Target: DUF397 domain-containing protein, from Streptomycetaceae (the sequence may be one domain of it)
Target sequence: MTIANGIPSDEIAGVTWLKAQASLGAGECVEVASLPGGEVAVRNSRHPEGPALIFTKAELRAFLEGAKSSEFDGIAA
Starting antibody Fv, heavy chain (HC) and light chain (LC): VH: EVQLVQSGAEVKKPGSSVKVSCKASGYTIEGSAVHWVRQAPGQSLEWIGYILPYVGVTDYNQKFKNRATLTVDNPTNTAYMELSSLRSEDTAFYYCVNFYDDDLYWGQGTLVTVSS VL: DIQLTQSPSTLSASVGDRVTITCRASESISRLGINYLTWFQQKPGKAPKLLMYAADNLQSGVPSRFSGSGSGTEFTLTISSLQPDDFATYYCQQALNLRWSFGQGTKVEVK

In silico complex, binder last:
């Protein structure tokens, strides 16, 4: 199962899209899903028909470590 | 129709356990937390804990950490809350709450009565 | 854990009155521009109903006479002109780090 960058998110079958509870009621959030092949998908919940970005688990882990360390907080300010 | 349907009222003796079910209809329980909240008659709301259904991770209010157990059975789309070593002060309405599609859905509530 | 204190605990009011309820958190519940404060309305025998989220955003289907404000540790819910349907108990709730706390509630009752 090969899922490439830019795939329409609604064409990725059989996955659960996760979003943070901080997005309660906002309708706008980053969503992530684990793919059967061991990769991860990221999408914009406002555009469920829009493109998904596909990352390795290692790439997502590095991003999560940076986020937990506040490396990206300035972009969200 | 999107809703959470809980199991029926329970009458229990002190020292026993209760297990309340919460079945989602109209959607699949997702990667959002299922929270459990209780309310004793005439009292305020009290948070028990949450479970993340996709990964099974739980966290609890310290008051309940040694007595509450939260689980999910994904094939049946049902969350469970078990409370052990029941006391009369555990008499309350118990609610499951789940975030779906930008809203919070509450179960209808389950009255658990603990009496001698 | 973060404690929420509401004031007043009980409020007697008449239809048409402006009602203000406050919620104070024991520590800041604002992070990265997000206020982790929710308001619920509850009537006897019913589950709580979501009223406001992120402190100042009105939930869909809630009348515009409800408004919220605040950040950090101090938050308010205002009903600009109280209606008969608004006699109820109101709870603030925080959700920072997925750990929930509730205020003790404010009962709004007929004068």
């Amino acid at each position: 199962m090969t899922i490439a960058n830019g795939i329409p998110s609604d064409e990725i079958a059989g996955v659960t899209w996760l979003k943070a509870q901080a997005s309660l009621g906002a309708g706008e959030c980053v969503e992530v899903a684990s793919l059967p092949g061991g990769e991860v998908a990221v999408r914009n919940s406002r555009h469920p028909e829009g493109p998904a970005l596909i990352f390795t688990k290692a790439e997502l882990r590095a991003f999560l470590e940076g986020a937990k360390s506040s490396e990206f907080d300035g972009i969200a300010a | 129709e999107v809703q959470l349907v809980q199991s029926g009222a329970e009458v229990k003796k002190p020292g026993s356990s209760v297990k309340v079910s919460c079945k989602a209809s109209g959607y699949t329980i997702e990667g959002s937390a299922v929270h459990w909240v209780r309310q004793a008659p005439g009292q305020s709301l009290e948070w028990i804990g949450y479970i993340l259904p996709y990964v099974g991770v739980t966290d609890y209010n310290q008051k309940f950490k040694n007595r509450a157990t939260l689980t999910v059975d994904n094939p049946t789309n049902t969350a469970y809350m078990e409370l052990s070593s029941l006391r009369s002060e555990d008499t309350a309405f118990y609610y499951c709450v789940n975030f779906y599609d930008d809203d919070l859905y509450w179960g209808q509530g389950t009255l658990v009565t603990v009496s001698s | 854990d973060i404690q929420l204190t509401q004031s007043p605990s009980t409020l007697s009011a008449s239809v048409g009155d402006r009602v203000t309820i406050t919620c104070r958190a024991s520590e800041s519940i604002s992070r990265l521009g997000i206020n982790y404060l929710t308001w619920f309305q509850q009537k006897p025998g019913k589950a709580p109903k979501l009223l406001m989220y992120a402190a100042d955003n009105l939930q869909s289907g809630v009348p515009s006479r409800f408004s919220g404000s605040g950040s950090g540790t101090e938050f308010t819910l205002t009903i600009s002109s109280l209606q008969p349907d608004d006699f109820a108990t109101y709870y603030c709730q925080q959700a920072l780090n997925l750990r929930w706390s509730f205020g003790q509630g404010t009962k709004v009752e007929v004068k």

Everything below, structures and binding outcomes alike, is computed from modeled complexes of the antibody and its target; nothing is measured. Numbering is sequential along each chain.

## Trial 1: HC D102F + HC D103Y

Both substitutions sit side by side in CDR-H3. In the starting design, the reference here, HC D102 forms a salt bridge with target K19, packs against target G25 and hydrogen-bonds through its side chain to the backbone of target G27. HC D103 only grazes target L24.

Predicted outcome: a large gain of affinity. Both substitutions are carried forward. HC F102 now packs against target K19, S23, G27, E28 and C29, and its backbone pairs with the backbone of target G25. HC Y103 still makes only slight contact with target L24. Nearby, HC F99 picks up target S23 and LC L50 picks up target L24. A likely reason is that a large aromatic ring covers more of this loop surface than a small acid does, though the pair is not separated here.

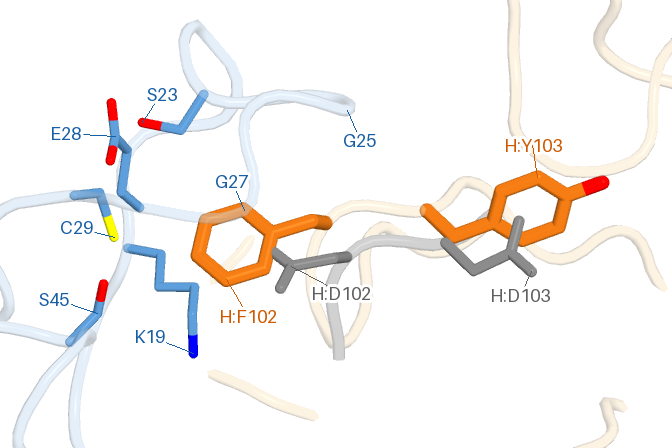
Close-up of HC D102F and HC D103Y near target K19, S23, G25, G27, E28, C29 and S45, with the old side chains in gray, the new ones in orange and the target's residues in blue. Only one of the repeated predictions is pictured each time, with dashes for its possible hydrogen bonds; a bond that most other predictions lack is treated as absent in the text.

## Trial 2: HC F102L + HC Y103W

The same two CDR-H3 positions change again. In the reference, HC F102 packs against target K19, S23, G27, E28 and C29 and holds its backbone hydrogen bond with target G25, while HC Y103 lies at the edge of target L24.

This variant is predicted to associate far less readily with the target than the reference does, so the reference stays. HC L102 keeps the backbone bond and packs against target S23, G25 and G27, but loses K19, E28 and C29. HC W103 gains nothing clear over tyrosine. Leucine is smaller than phenylalanine and not aromatic, which may explain the narrower contact; the share due to tryptophan is unknown.

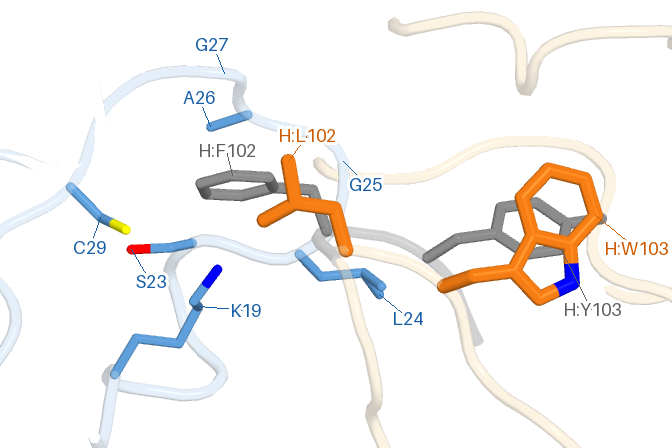
Close-up of HC F102L and HC Y103W with target K19, S23, L24, G25, A26, G27 and C29.

## Trial 3: HC Y54T + HC Y103I

HC Y54 is in CDR-H2 and packs against target T16, L18 and S34. HC Y103, in CDR-H3, has its usual faint contact with target L24.

It seems that this pair, when placed in the reference, is unfavorable to predicted binding, and neither substitution is kept. HC T54 has no lasting contact with the target, HC I103 is as peripheral as the tyrosine was, and HC F99 lets go of target S23. The likeliest reason is size: threonine is too short to replace the tyrosine ring. The effect of Y103I cannot be told apart.

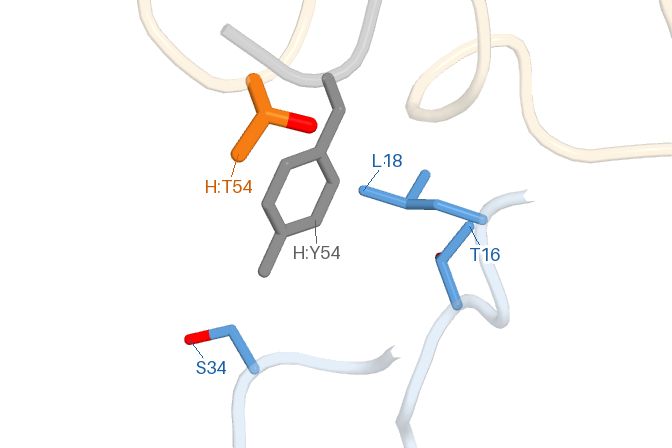
Close-up of HC Y54T with target T16, L18 and S34.

## Trial 4: HC F99L + LC L32I

HC F99, in CDR-H3, packs against target K19, Q21, S23 and L24. LC L32, in CDR-L1, packs against target D73.

Verdict: strongly destabilizing for predicted binding; the reference is unchanged. HC L99 holds on to target Q21 and L24 but loses K19 and S23. LC I32 keeps D73 and adds target A76, while LC L50 loses its contact with target L24. The smaller, non-aromatic side chain at HC 99 plausibly accounts for some of the loss, but the two substitutions are not tested apart.

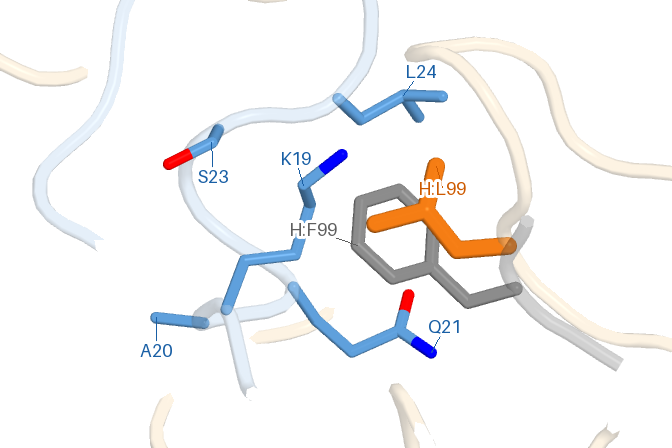
Close-up of HC F99L with target K19, A20, Q21, S23 and L24.

## Trial 5: HC S32Q + LC Y53L

HC S32, in CDR-H1, makes only marginal contact with target K19. LC Y53, a framework residue, packs against target L24 and G25, and its side chain hydrogen-bonds to the backbone of G25.

With the reference as the baseline, the predicted affinity of this variant decreases sharply, and it is set aside. Neither new side chain is placed reliably by the model, so its contacts cannot be read. One general point stands: leucine has no hydroxyl and cannot make tyrosine's hydrogen bond. How much of the drop comes from that, and how much from glutamine at HC 32, stays open.

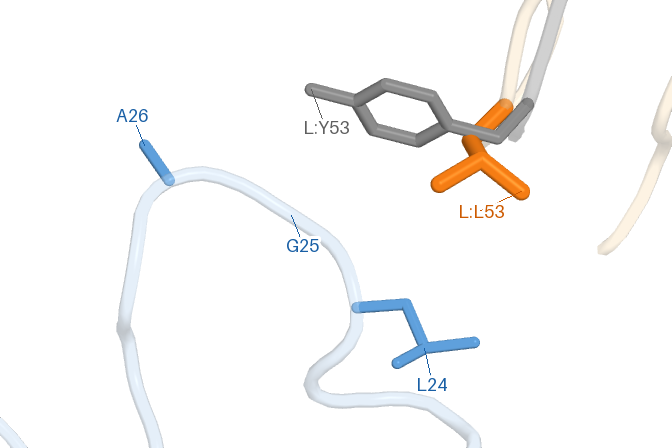
Close-up of LC Y53L with target L24, G25 and A26.

## Trial 6: HC S32A + HC L104F

HC S32 again has little more than a passing contact with target K19. HC L104, near the end of CDR-H3, packs against target L24.

Predicted outcome: a large loss of affinity, and the reference stands. The model gives no trustworthy position for either new side chain. Phenylalanine is bulkier than leucine and may not fit the space beside L24, but this is a guess from size alone, and the alanine could contribute too.

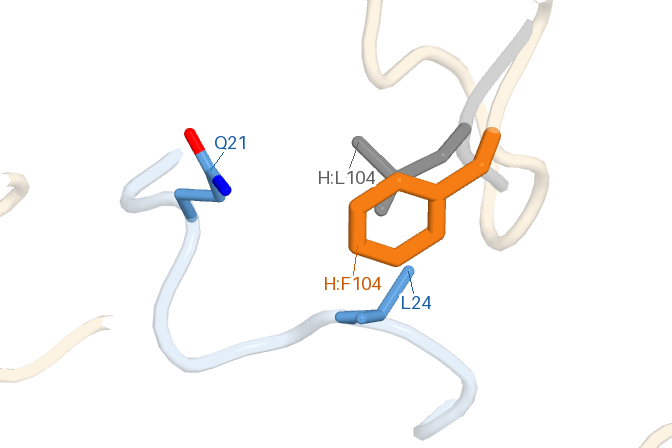
Close-up of HC L104F, laid onto the pose of the earlier design, with target Q21 and L24.

## Trial 7: HC F102I

This is a single substitution in CDR-H3. HC F102 packs against target K19, S23, G27, E28 and C29, with its backbone bonded to that of target G25.

The variant is predicted to associate less readily with the target than the reference does, and phenylalanine stays. HC I102 keeps the backbone bond, but its side chain packs only against target G25. The neighboring HC D101 gains a hydrogen bond from its backbone to target K19, which does not make up the difference. Isoleucine is greasy but lacks the ring, so the loss probably reflects lost contact area.

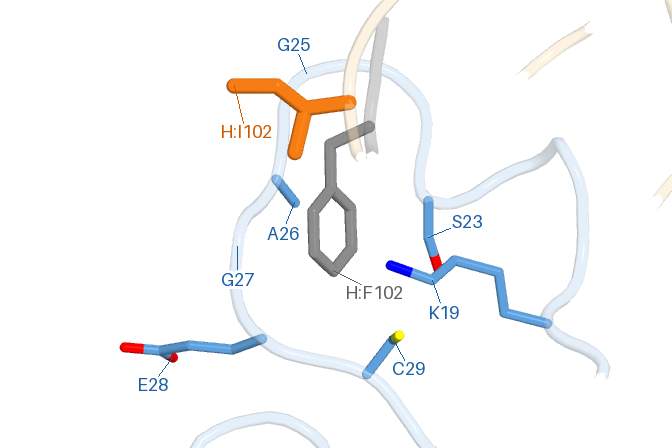
Close-up of HC F102I with target K19, S23, G25, A26, G27, E28 and C29.

## Trial 8: HC F102V

The same phenylalanine, with the same contacts, is replaced by the still smaller valine.

It seems that F102V, when placed in the reference, is unfavorable to predicted binding, so it is not adopted. HC V102 retains the backbone bond to target G25 and packs against G25 and A26, but no longer reaches K19, S23, G27, E28 or C29. As with isoleucine, a short aliphatic side chain appears to cover too little of the loop.

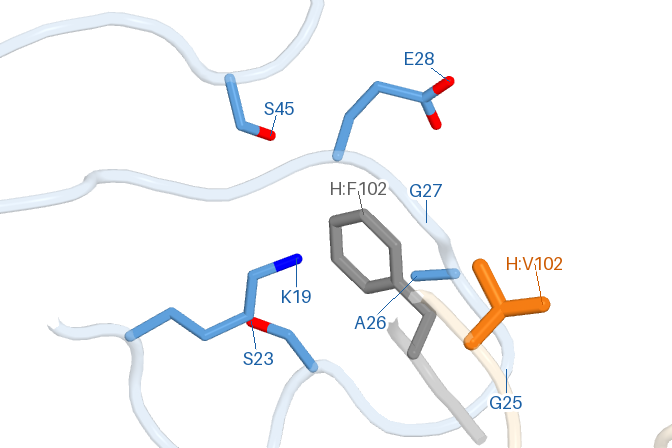
Close-up of HC F102V with target K19, S23, G25, A26, G27, E28 and S45.

## Trial 9: HC V55N

HC V55 is in CDR-H2, next to Y54, and has no lasting contact with the target.

Verdict: stabilizing for predicted binding. V55N joins the reference. HC N55 does not touch the target either. Around it, HC E30 now packs against target T16 and HC F99 against target A20, while HC Y54 gives up T16 and S34. These shifts run in both directions, and the contacts do not explain the gain.

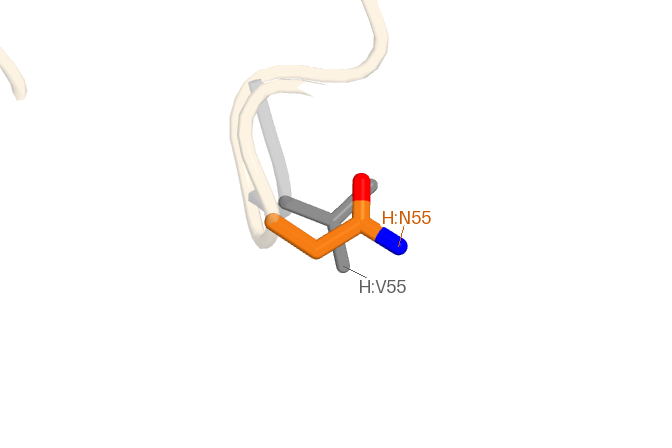
Close-up of HC V55N, with no target residue close enough to be drawn.

## Trial 10: HC G31L + HC F99D

HC G31, in CDR-H1, shares a backbone-to-backbone hydrogen bond with target K19. HC F99 packs against target K19, A20, Q21, S23 and L24.

With the reference as the baseline, predicted affinity decreases sharply, and both substitutions are dropped. Neither new side chain has a dependable modeled position. Swapping a large aromatic for a small charged group probably forfeits the packing around target L24, though leucine at HC 31 may also do harm.

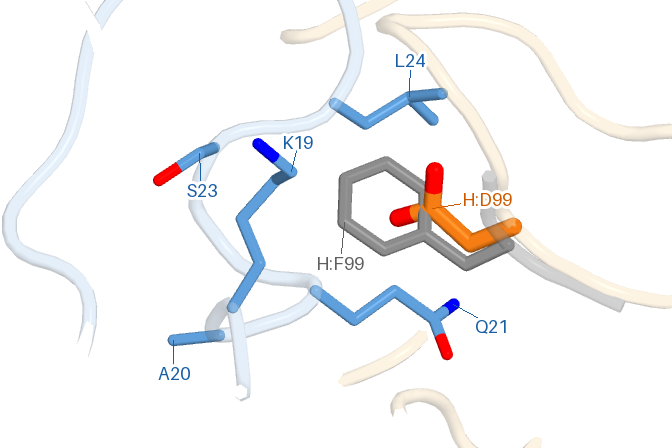
Close-up of HC F99D, laid onto the pose of the earlier design, with target K19, A20, Q21, S23 and L24.

## Trial 11: HC E30M

HC E30, in CDR-H1, packs against target T16 and hydrogen-bonds to it.

Predicted outcome: no real change in affinity, so the reference keeps its glutamate. HC M30 still packs against T16 but has lost the hydrogen bond. Methionine is of similar length, and its packing may offset the missing bond.

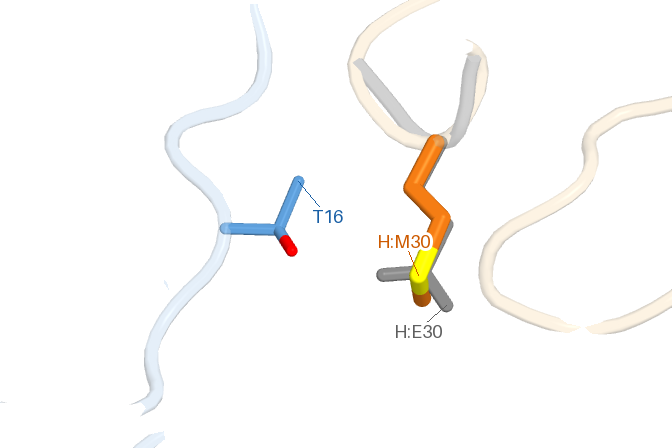
Close-up of HC E30M with target T16.

## Trial 12: HC S32G + LC I29L

HC S32, in CDR-H1, sits at the fringe of target K19. LC I29, in CDR-L1, has no lasting contact with the target.

This variant is predicted to associate more readily with the target than the reference does, and both substitutions are carried forward. Neither HC G32 nor LC L29 makes a steady contact, and HC F99 even loses target S23. The contacts leave the gain unexplained, and it cannot be assigned to one substitution.

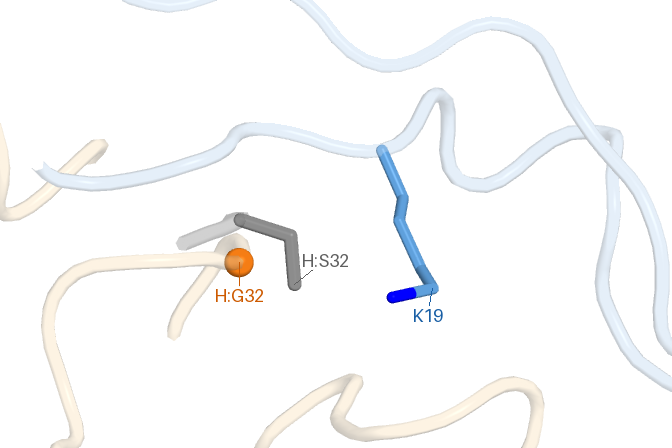
Close-up of HC S32G with target K19.

## Trial 13: HC E30M + HC F102D

HC E30 packs against and hydrogen-bonds to target T16. HC F102 covers target K19, S23, G27, E28 and C29, with its backbone bonded to that of G25.

It seems that this pair, when placed in the reference, is strongly unfavorable to predicted binding; the reference holds. HC M30 keeps its packing on T16. HC D102 is well connected: a salt bridge with target K19, side-chain hydrogen bonds to S23 and to the backbone of G27, and the backbone bond to G25. It no longer packs against S23, E28 or C29. Since E30M alone is close to neutral in trial 11, F102D is the likelier cause, and the polar bonds seem not to repay the lost aromatic packing.

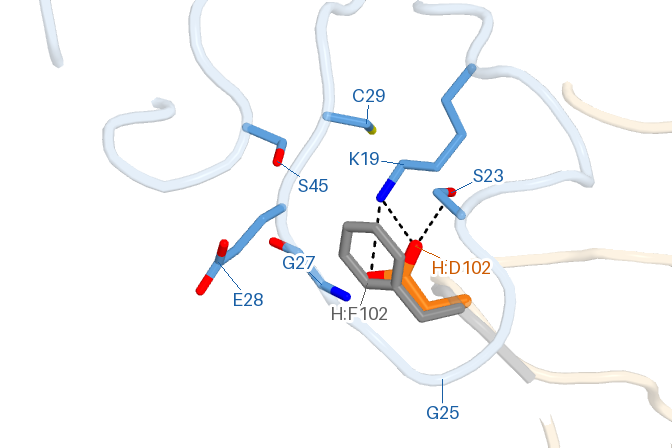
Close-up of HC F102D with target K19, S23, G25, G27, E28, C29 and S45.

## Trial 14: LC Y53T

LC Y53 packs against target L24 and G25 and hydrogen-bonds through its side chain to the backbone of G25.

Verdict: destabilizing for predicted binding, and tyrosine stays. LC T53 still packs against L24 but loses both contacts with G25. LC N57 forms a new side-chain hydrogen bond to the G25 backbone, which is apparently not enough. Threonine is much smaller than tyrosine and has no ring, which fits the reduced packing.

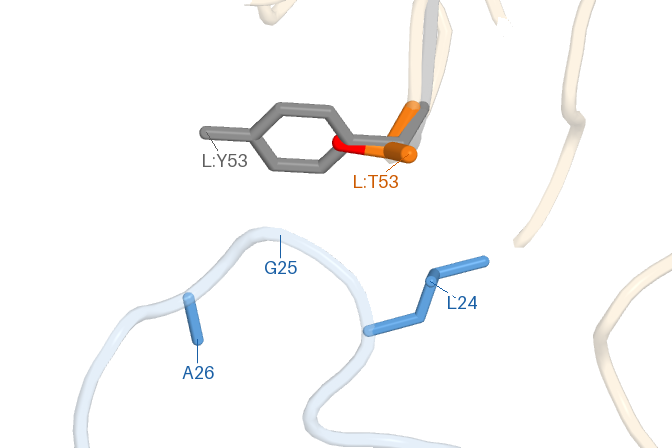
Close-up of LC Y53T with target L24, G25 and A26.

## Trial 15: HC G31R + HC F102T

HC G31 lies lightly against target T16, W17, L18 and K19. HC F102 has the broad loop contacts described above.

With the reference as the baseline, predicted affinity decreases sharply, and neither substitution is kept. HC R31 forms a salt bridge with target E31 but lies close to target R43, which is also positive. HC T102 keeps the backbone bond to target G25 and packs only there, while HC D101 gains a salt bridge and a backbone hydrogen bond to target K19. Threonine's small size plausibly costs packing; the part played by arginine is unresolved.

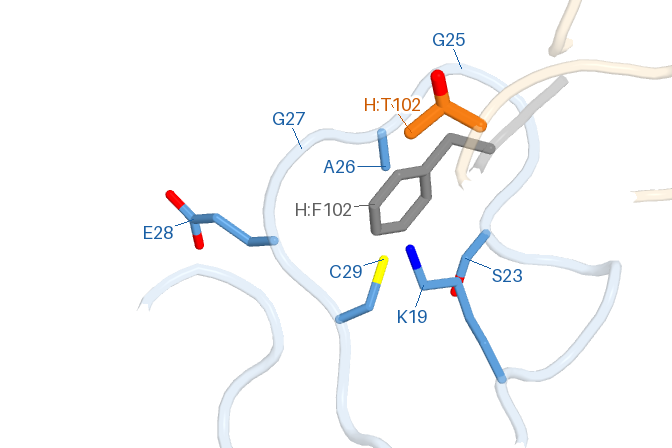
Close-up of HC F102T with target K19, S23, G25, A26, G27, E28 and C29.

## Final design

The best design is the variant from trial 12. It carries HC S32G, V55N, D102F and D103Y, and LC I29L, and its predicted binding is far better than that of the start.

Final sequence: VH: EVQLVQSGAEVKKPGSSVKVSCKASGYTIEGGAVHWVRQAPGQSLEWIGYILPYNGVTDYNQKFKNRATLTVDNPTNTAYMELSSLRSEDTAFYYCVNFYDFYLYWGQGTLVTVSS VL: DIQLTQSPSTLSASVGDRVTITCRASESLSRLGINYLTWFQQKPGKAPKLLMYAADNLQSGVPSRFSGSGSGTEFTLTISSLQPDDFATYYCQQALNLRWSFGQGTKVEVK

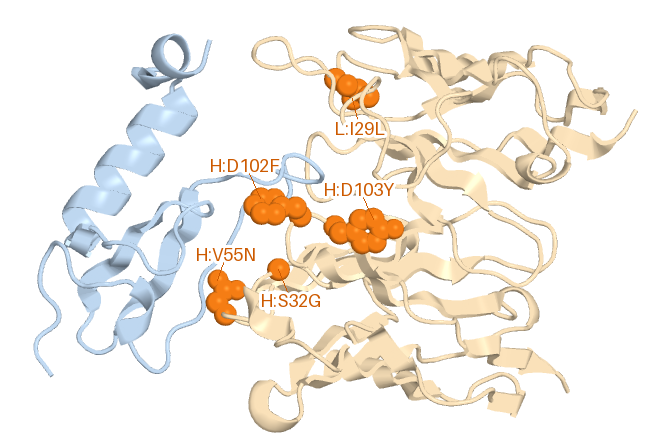
The whole final complex, with the target in pale blue, the binder in pale orange and the side chains that differ from the start as orange spheres.

## What this target wants from a binder

The predictions favor a heavy chain that lays aromatic side chains over the target loop from K19 to C29. HC 102 is the clearest case: phenylalanine is preferred to isoleucine and valine in single substitutions, and to aspartate, leucine and threonine in paired ones. All of them keep the backbone bond to target G25 where a contact is modeled, so that bond alone is not enough. Nor is a salt bridge with target K19.

HC 99 also appears to need phenylalanine, since leucine and aspartate both come with large predicted losses, though each has a partner. Tyrosine is favored at LC 53, where it combines packing with a hydrogen bond to the G25 backbone, and probably at HC 54, beside target L18. Leucine at HC 104 and glycine at HC 31 are best left alone, with the caution that their replacements are tested only in pairs.

HC 30 tolerates either glutamate or methionine. HC V55N helps on its own, and HC S32G with LC I29L helps as a pair, without direct contacts to show why. HC H35 and LC L98, which meet target Q21, and LC Y36, which meets target A22, are untested and reasonable to keep. What to avoid, above all, is trading a ring at the center of the interface for a small or charged side chain.